The surface this nanobody covers mixes oily and aromatic side chains with a few polar and charged ones. It belongs to the ATPase component of a Mn/Zn ABC-type transporter from Corynebacterium.

Target sequence: MSTPVVTFDQASVGYRGHEVLTDVSFSIPSHSMVTLVGDNGAGKSTILKAILGLAEVLRGSVTVDGEHRTKSAQGSVGYVPQKLDAAKDFPITALQVVGLGLVSRLGPFRRLSKADRESCHRALAAVDLADCARLRFGELSGGQQQRVLIARSLVSGPRLLLLDEPFNGLDEAARNRLITLLNELKHRGLAIIASTHDVRLATETDARLLRVEDATVR

Starting nanobody: QVQLVESGGGLVQAGDSLRLSCAASGRTFSRYNMGWFRQALGKEREFVAVILSIGDLTYYTDSVKGRFTISRDNAKNTVYLQMNSLKPEDTAVYYCARGETEADEPGGLGLNMGYWGQGTQVTVSS

In silico complex, binder last:
Amino acid sequence: MSTPVVTFDQASVGYRGHEVLTDVSFSIPSHSMVTLVGDNGAGKSTILKAILGLAEVLRGSVTVDGEHRTKSAQGSVGYVPQKLDAAKDFPITALQVVGLGLVSRLGPFRRLSKADRESCHRALAAVDLADCARLRFGELSGGQQQRVLIARSLVSGPRLLLLDEPFNGLDEAARNRLITLLNELKHRGLAIIASTHDVRLATETDARLLRVEDATVR
Amino acid sequence: QVQLVESGGGLVQAGDSLRLSCAASGRTFSRYNMGWFRQALGKEREFVAVILSIGDLTYYTDSVKGRFTISRDNAKNTVYLQMNSLKPEDTAVYYCARGETEADEPGGLGLNMGYWGQGTQVTVSS
Repeated sequence: MSTPVVTFDQASVGYRGHEVLTDVSFSIPSHSMVTLVGDNGAGKSTILKAILGLAEVLRGSVTVDGEHRTKSAQGSVGYVPQKLDAAKDFPITALQVVGLGLVSRLGPFRRLSKADRESCHRALAAVDLADCARLRFGELSGGQQQRVLIARSLVSGPRLLLLDEPFNGLDEAARNRLITLLNELKHRGLAIIASTHDVRLATETDARLLRVEDATVR
Repeated sequence: QVQLVESGGGLVQAGDSLRLSCAASGRTFSRYNMGWFRQALGKEREFVAVILSIGDLTYYTDSVKGRFTISRDNAKNTVYLQMNSLKPEDTAVYYCARGETEADEPGGLGLNMGYWGQGTQVTVSS
């Protein structure tokens, strides 16, 4: 009924002509969450990178909002990587990190407007970090850093959020807060794809499960 | 392999200016964040300045704001640190650094430094 946010149509994806996944077909609507489940090395990150335009679509198609992905596609998809850049020694604040989500609108020598800064504050509030805006990003916990990066992704207004192993390394309280946040974002209209190698966590998210194994997706 | 070579250090008096240069080898210089760090004798290395690949945005440690200016010339694969109104407290070995990953790596910041120069000594006498 609704137009899918993401569609893989008989897609084979990989790098430098080498297929990592073959004949992949699925679609994801708005207001939904999908969990990609599989062993490390099975190709979960390649699925995410194909959506980002960083892995090649060797056959078939991958579309986001009805458009074919290229490696230059940016700003329409939020992405939170598994390994976070801690930046511990830099004085960049959480608010400034969120503001980097708007940098593509800036030319050289331009600054964020007052309205832009208000949007960044709203994005931090949406991830329950309004009180952390002036704290240095590198001093935040790993879970807080992850939520700042989610806020950075949200500030540009994407329709799709990708998270690579987002539950890895979180204690139970932090994991539950992340699940709550992702459900809130889903209900606000986002399509969400999260990868995990832990089948138990996948069943806890109450999300549609897609298994990545044997060089394909089921 | 990336090599970073700093130059321009020396002995100067308080109030003087110096300009440090850092020549980077390798391709795709323009896609990386670049920084300057310094290490005074007996102290830990500290952040001085960074220039982002995206938007040429700059950030400085508080003690050098208004006195130091970081810039880059992508055609020459070179990053600069213009140091004005030098103080004895600026005495240190100054290191050029390059991000480990490209600045536009999706979801990343590119601010973890993975490659370092050998450093250039700056000595400011009173």

Residues are numbered sequentially along each chain, not by an antibody scheme. Every structure and binding effect here is a computed prediction, not a measurement.

At the start, the binder's Phe37, Phe47, Leu111 and Met113 gather around target Phe90. The CDR3 loop hydrogen-bonds to target Asp85, Ala87 and Arg152, while CDR2 meets target Gln96 and Val103. This design is the current lead until a swap improves on it.

## Round 1: L52Y

Is L52Y a predicted upgrade or downgrade for binding? A large downgrade. Binder Leu52, in CDR2, only grazes target Leu100, yet with tyrosine there the complex cannot be placed reliably. A light contact need not mean spare room, and the larger ring may not fit.

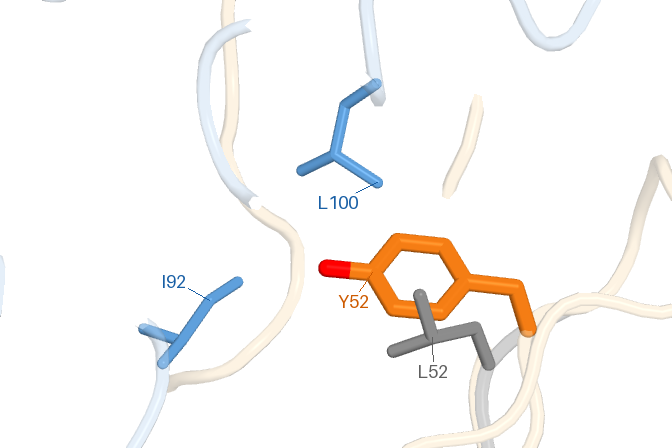
L52Y beside target Ile92 and Leu100, with the old side chain gray, the new one orange and target residues blue. These views use one predicted model apiece and draw its polar contacts as dashes; some don't hold up in repeat predictions, and the text doesn't count them.

## Round 2: G107D+L109Y

What happens to predicted affinity with G107D+L109Y? It falls sharply. In CDR3, the Gly107 backbone hydrogen-bonds to target Arg152, and Leu109 rests against target Asp85 and Phe137. The variant has no dependable binding position. Either the added charge or the bulkier ring could be responsible.

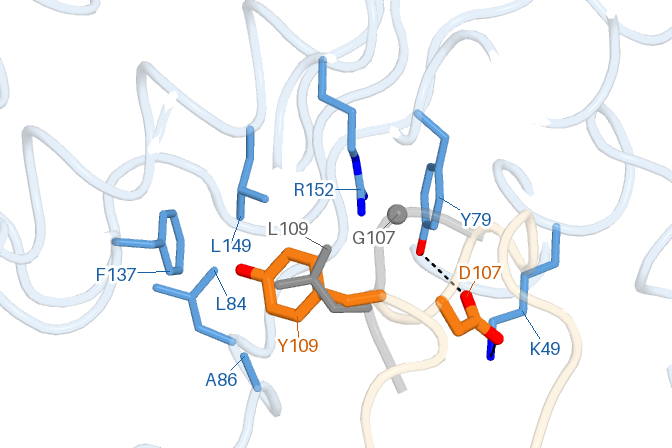
G107D+L109Y among target Lys49, Tyr79, Leu84, Phe137 and Arg152.

## Round 3: L109K

How would L109K change the interaction? It is predicted to weaken it. The binder's leucine lies against target Asp85 and Phe137, whereas lysine leaves the docking uncertain. Despite the nearby aspartate, this spot may suit a nonpolar side chain better than a charge.

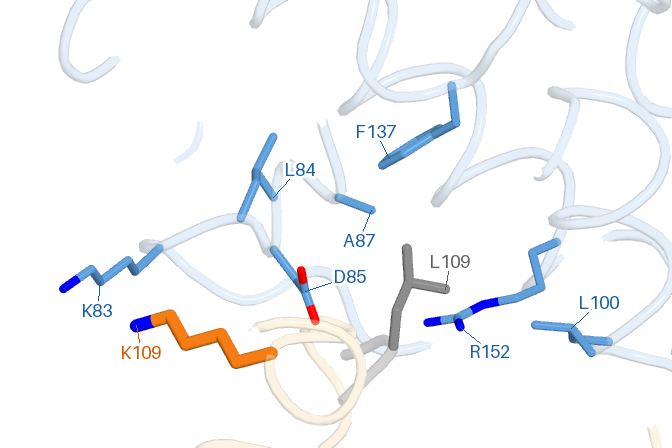
L109K laid onto the earlier pose, near target Asp85, Phe137 and Arg152.

## Round 4: L111S

Does L111S weaken the modelled interaction? Yes, greatly. Leu111 of CDR3 nestles against target Ala87 and Phe90 and bonds through its backbone to target Asp85. With serine, no trustworthy complex emerges. Serine could offer the same backbone bond, so losing the oily side chain is the likelier cause.

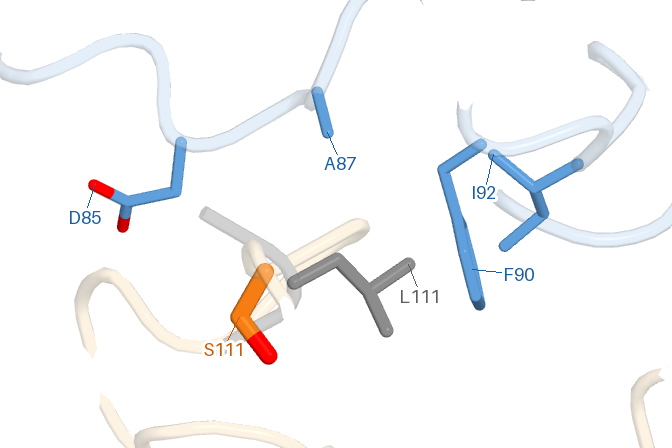
L111S with target Asp85, Ala87, Phe90 and Ile92.

## Round 5: N112W

Is N112W a step up or down in computed binding? A long step down. Asn112 of CDR3 hydrogen-bonds to target Asp85 through both backbone and side chain, and also to the backbone of target Ala87. The variant cannot be positioned with confidence, perhaps because a bulky indole cannot reproduce the small amide's bonds.

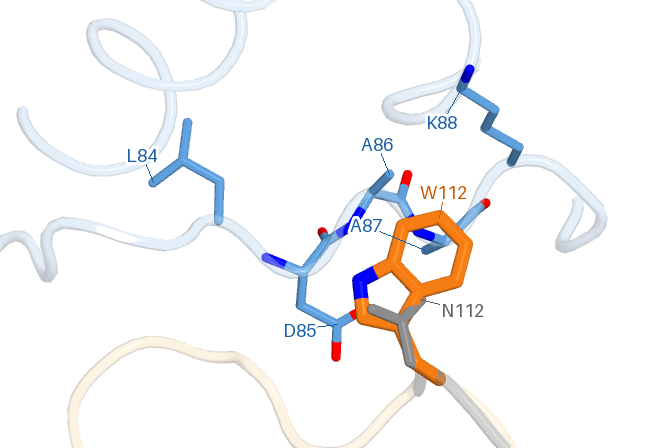
N112W overlaid on the earlier pose, beside target Asp85, Ala86 and Ala87.

## Round 6: Y59A+G107R

Which way does predicted affinity move with Y59A+G107R? It rises, and this variant becomes the current lead. In CDR2, Tyr59 leans on target Gln96, while its replacement meets target Pro91 and Ile92. In CDR3, Arg107 trades glycine's backbone bond to target Arg152 for packing against target Leu54 and Tyr79, despite the like charge of target Lys49 nearby.

The binder also shifts. Its Leu52 settles against target Leu100, and its Ile54 and Leu57 reach target Leu112. Its Pro106 leaves target Leu54, and its Leu109 and Gly110 release target Asp85. Neither swap can be credited alone.

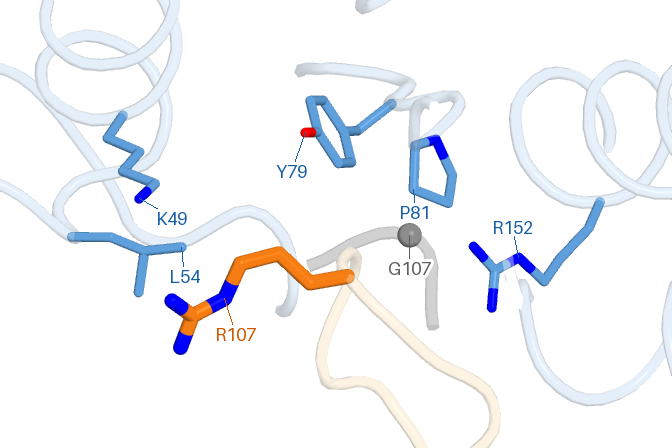
G107R with target Lys49, Leu54, Tyr79 and Arg152.

## Round 7: L57R+R107M

What would L57R+R107M do to the interaction? The prediction is a severe weakening. Binder Leu57 contacts target Gln96 and Leu112, and binder Arg107 lies along target Leu54 and Tyr79. Methionine removes the like-charge pairing with target Lys49, yet the variant finds no convincing placement. The contacts cannot tell us which swap does the damage.

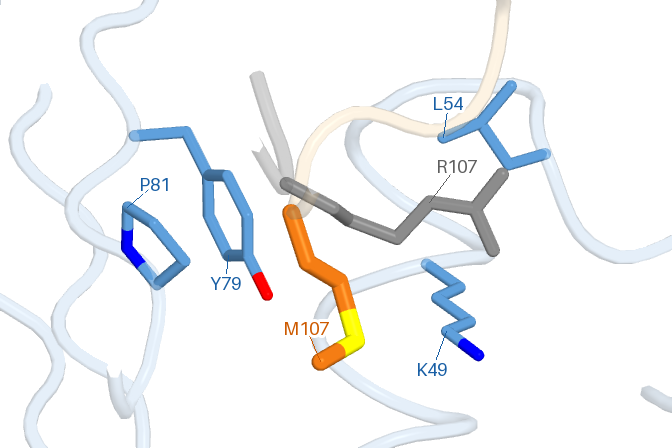
R107M near target Lys49, Leu54, Tyr79 and Pro81.

## Round 8: G55S

Does G55S loosen the predicted interaction? No, it tightens, and the swap joins the current lead. Position 55 in CDR2 makes a backbone-to-backbone hydrogen bond with target Arg110 both before and after. What is new is a bond from binder Ser53 to that arginine. Serine is less flexible than glycine and may steady the loop for its neighbour.

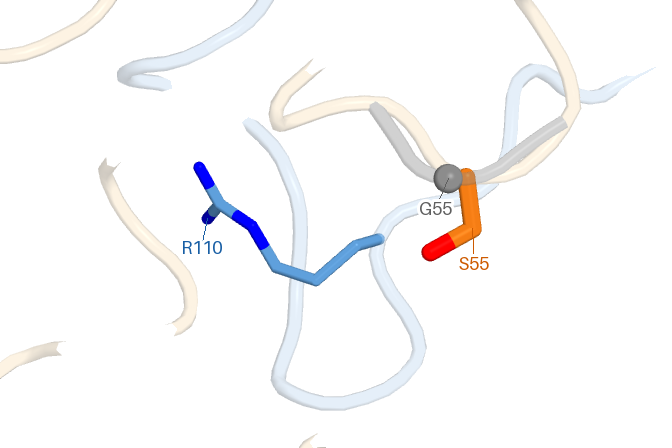
G55S beside target Arg110.

## Round 9: L57S

For modelled binding, is L57S an upgrade or a downgrade? An upgrade, so it is carried forward. Binder Leu57 presses on target Gln96 and Leu112, while serine only brushes the glutamine. Next door, however, binder Asp56 gains a salt bridge to target Arg111. The smaller side chain may let those charges meet.

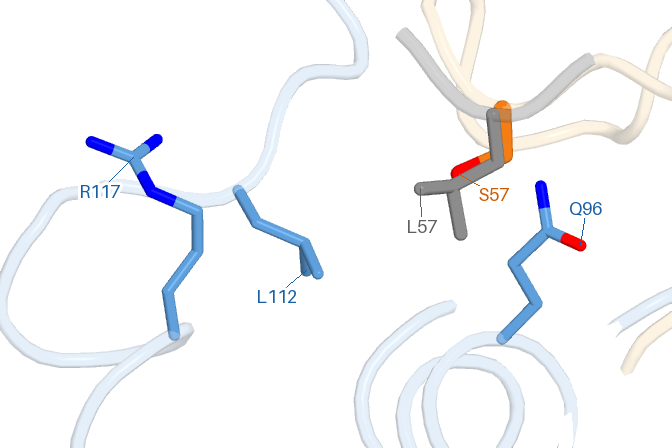
L57S with target Gln96, Leu112 and Arg117.

## Round 10: P106Q

How does predicted affinity respond to P106Q? It drops steeply. In the current lead, Pro106 of CDR3 fits against target Leu52, Gln74 and Tyr79, and its backbone bonds to target Arg152. Glutamine merely skims them.

Farther away, the binder's Ser53 and Asp56 lose their links to target Arg110 and Arg111, and binder Arg31 comes near the like-charged target Arg110. Proline's rigid ring probably helps seat the whole binder.

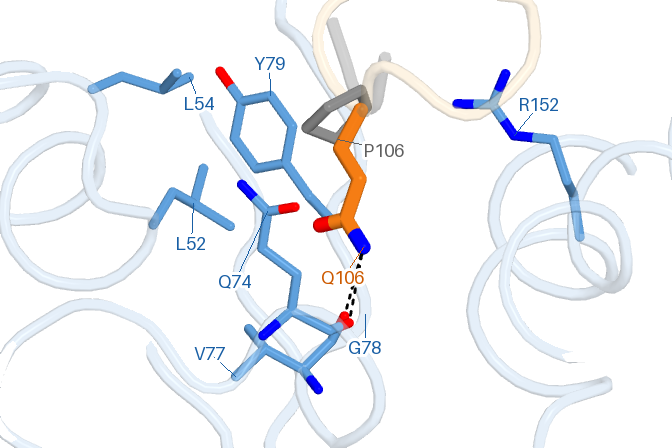
P106Q among target Leu52, Gln74, Tyr79 and Arg152.

## Round 11: D56G

How would D56G alter the hold on the target? It is expected to weaken it greatly. Binder Asp56 lies against target Arg111 and forms a salt bridge with it. Glycine keeps no consistent contact, and the binder sits differently. Both the lost charge and a floppier CDR2 could contribute.

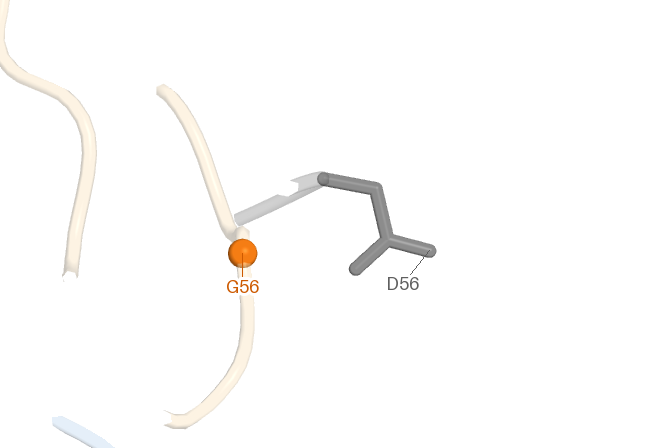
D56G with the old binder laid onto the new pose and no target residue close enough to draw.

## Round 12: L109P

Does L109P weaken the computed interaction? Yes, it does. Binder Leu109 now sits among target Leu84, Val97, Leu100 and Arg152, and proline hardly reaches the last two. Binder Ser53 and Ile54 gain contacts, and binder Arg107 is no longer close to target Lys49, but this apparently cannot make up for an underfilled pocket.

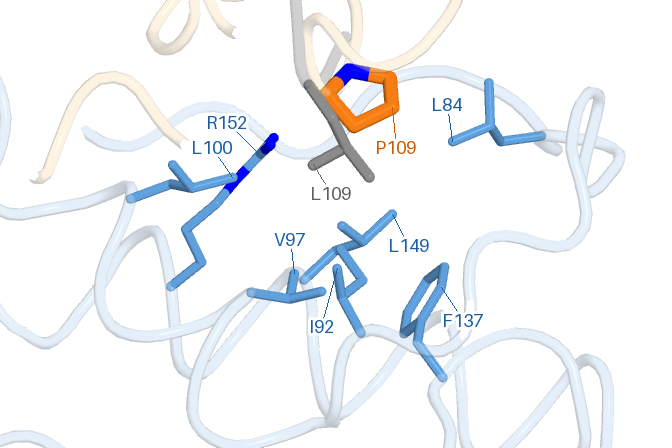
L109P with target Leu84, Val97, Leu100 and Arg152.

## Round 13: L109F

Is L109F a gain or a loss for predicted binding? A loss. Phenylalanine keeps the binder leucine's partners and adds target Ala87 and Leu149. Elsewhere, packing is lost between binder Asp56 and target Arg111, and between binder Met113 and target Phe90. The larger ring may fill its own pocket at the expense of the wider fit.

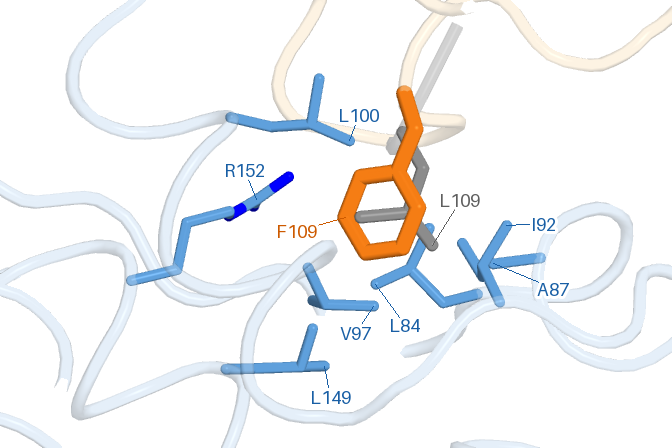
L109F among target Leu84, Ala87, Val97, Leu100 and Leu149.

## Round 14: N33D+L111F

What becomes of predicted affinity with N33D+L111F? It falls a long way. Asn33 of CDR1 lightly touches target Leu100, while binder Leu111 rests on target Phe90 and Ile92. The variant yields no reliable arrangement. A charge beside an oily patch and crowding by the new ring are both plausible causes.

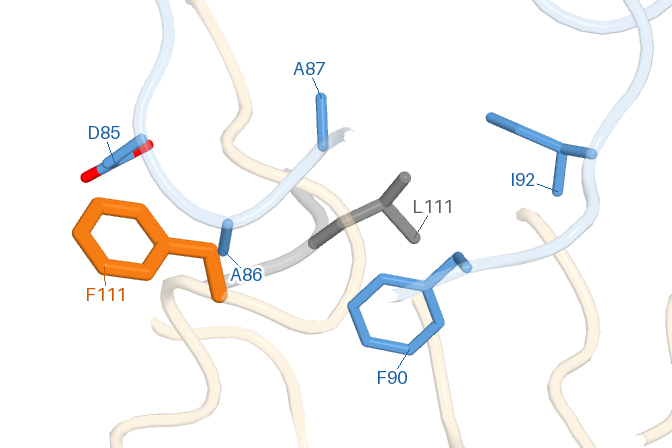
L111F laid onto the earlier pose, near target Ala87, Phe90 and Ile92.

## What the predictions favor

The best design is the lead from round 9, carrying G55S+L57S+Y59A+G107R. Its predicted binding is far better than the starting nanobody's, and its interface is modelled with confidence.

Final sequence: QVQLVESGGGLVQAGDSLRLSCAASGRTFSRYNMGWFRQALGKEREFVAVILSISDSTAYTDSVKGRFTISRDNAKNTVYLQMNSLKPEDTAVYYCARGETEADEPRGLGLNMGYWGQGTQVTVSS

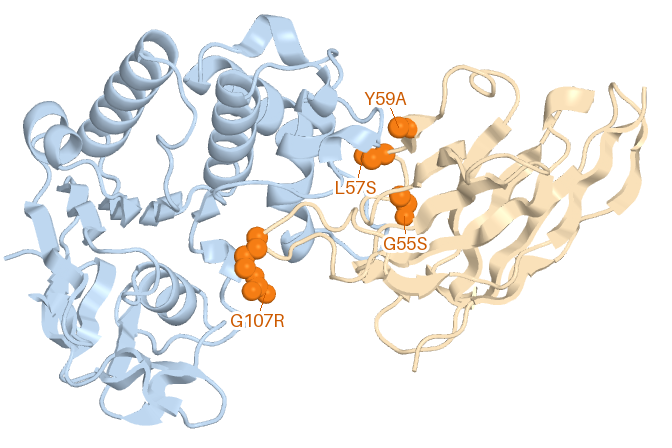
The whole final complex, with the target pale blue, the binder pale orange and the side chains changed by G55S+L57S+Y59A+G107R as orange spheres.

The predictions favor a hydrophobic cradle for target Phe90, built from the binder's Phe37, Phe47, Val50, Leu111 and Met113, with Ala59 against target Pro91 and Ile92 alongside. In CDR3, they prefer rigid proline at 106, medium-sized nonpolar leucines at 109 and 111, and compact asparagine at 112 beside target Asp85. The loop's backbone should stay within bonding reach of target Arg152. Binder Arg107 and Ala59 are supported only as a pair.

In CDR2, the predictions favor nonpolar Leu52 and Ile54 on the patch around target Leu100 and Val103. Small polar serines suit binder positions 55 and 57, with Ser53 bonding to target Arg110 and an acidic Asp56 pairing with target Arg111.

On the binder, they argue against tyrosine at 52, tryptophan at 112, a charge or ring at 109, serine at 111, and giving up Pro106 or Asp56. They also warn against enlarging a side chain for local contact at the cost of its neighbours' fit.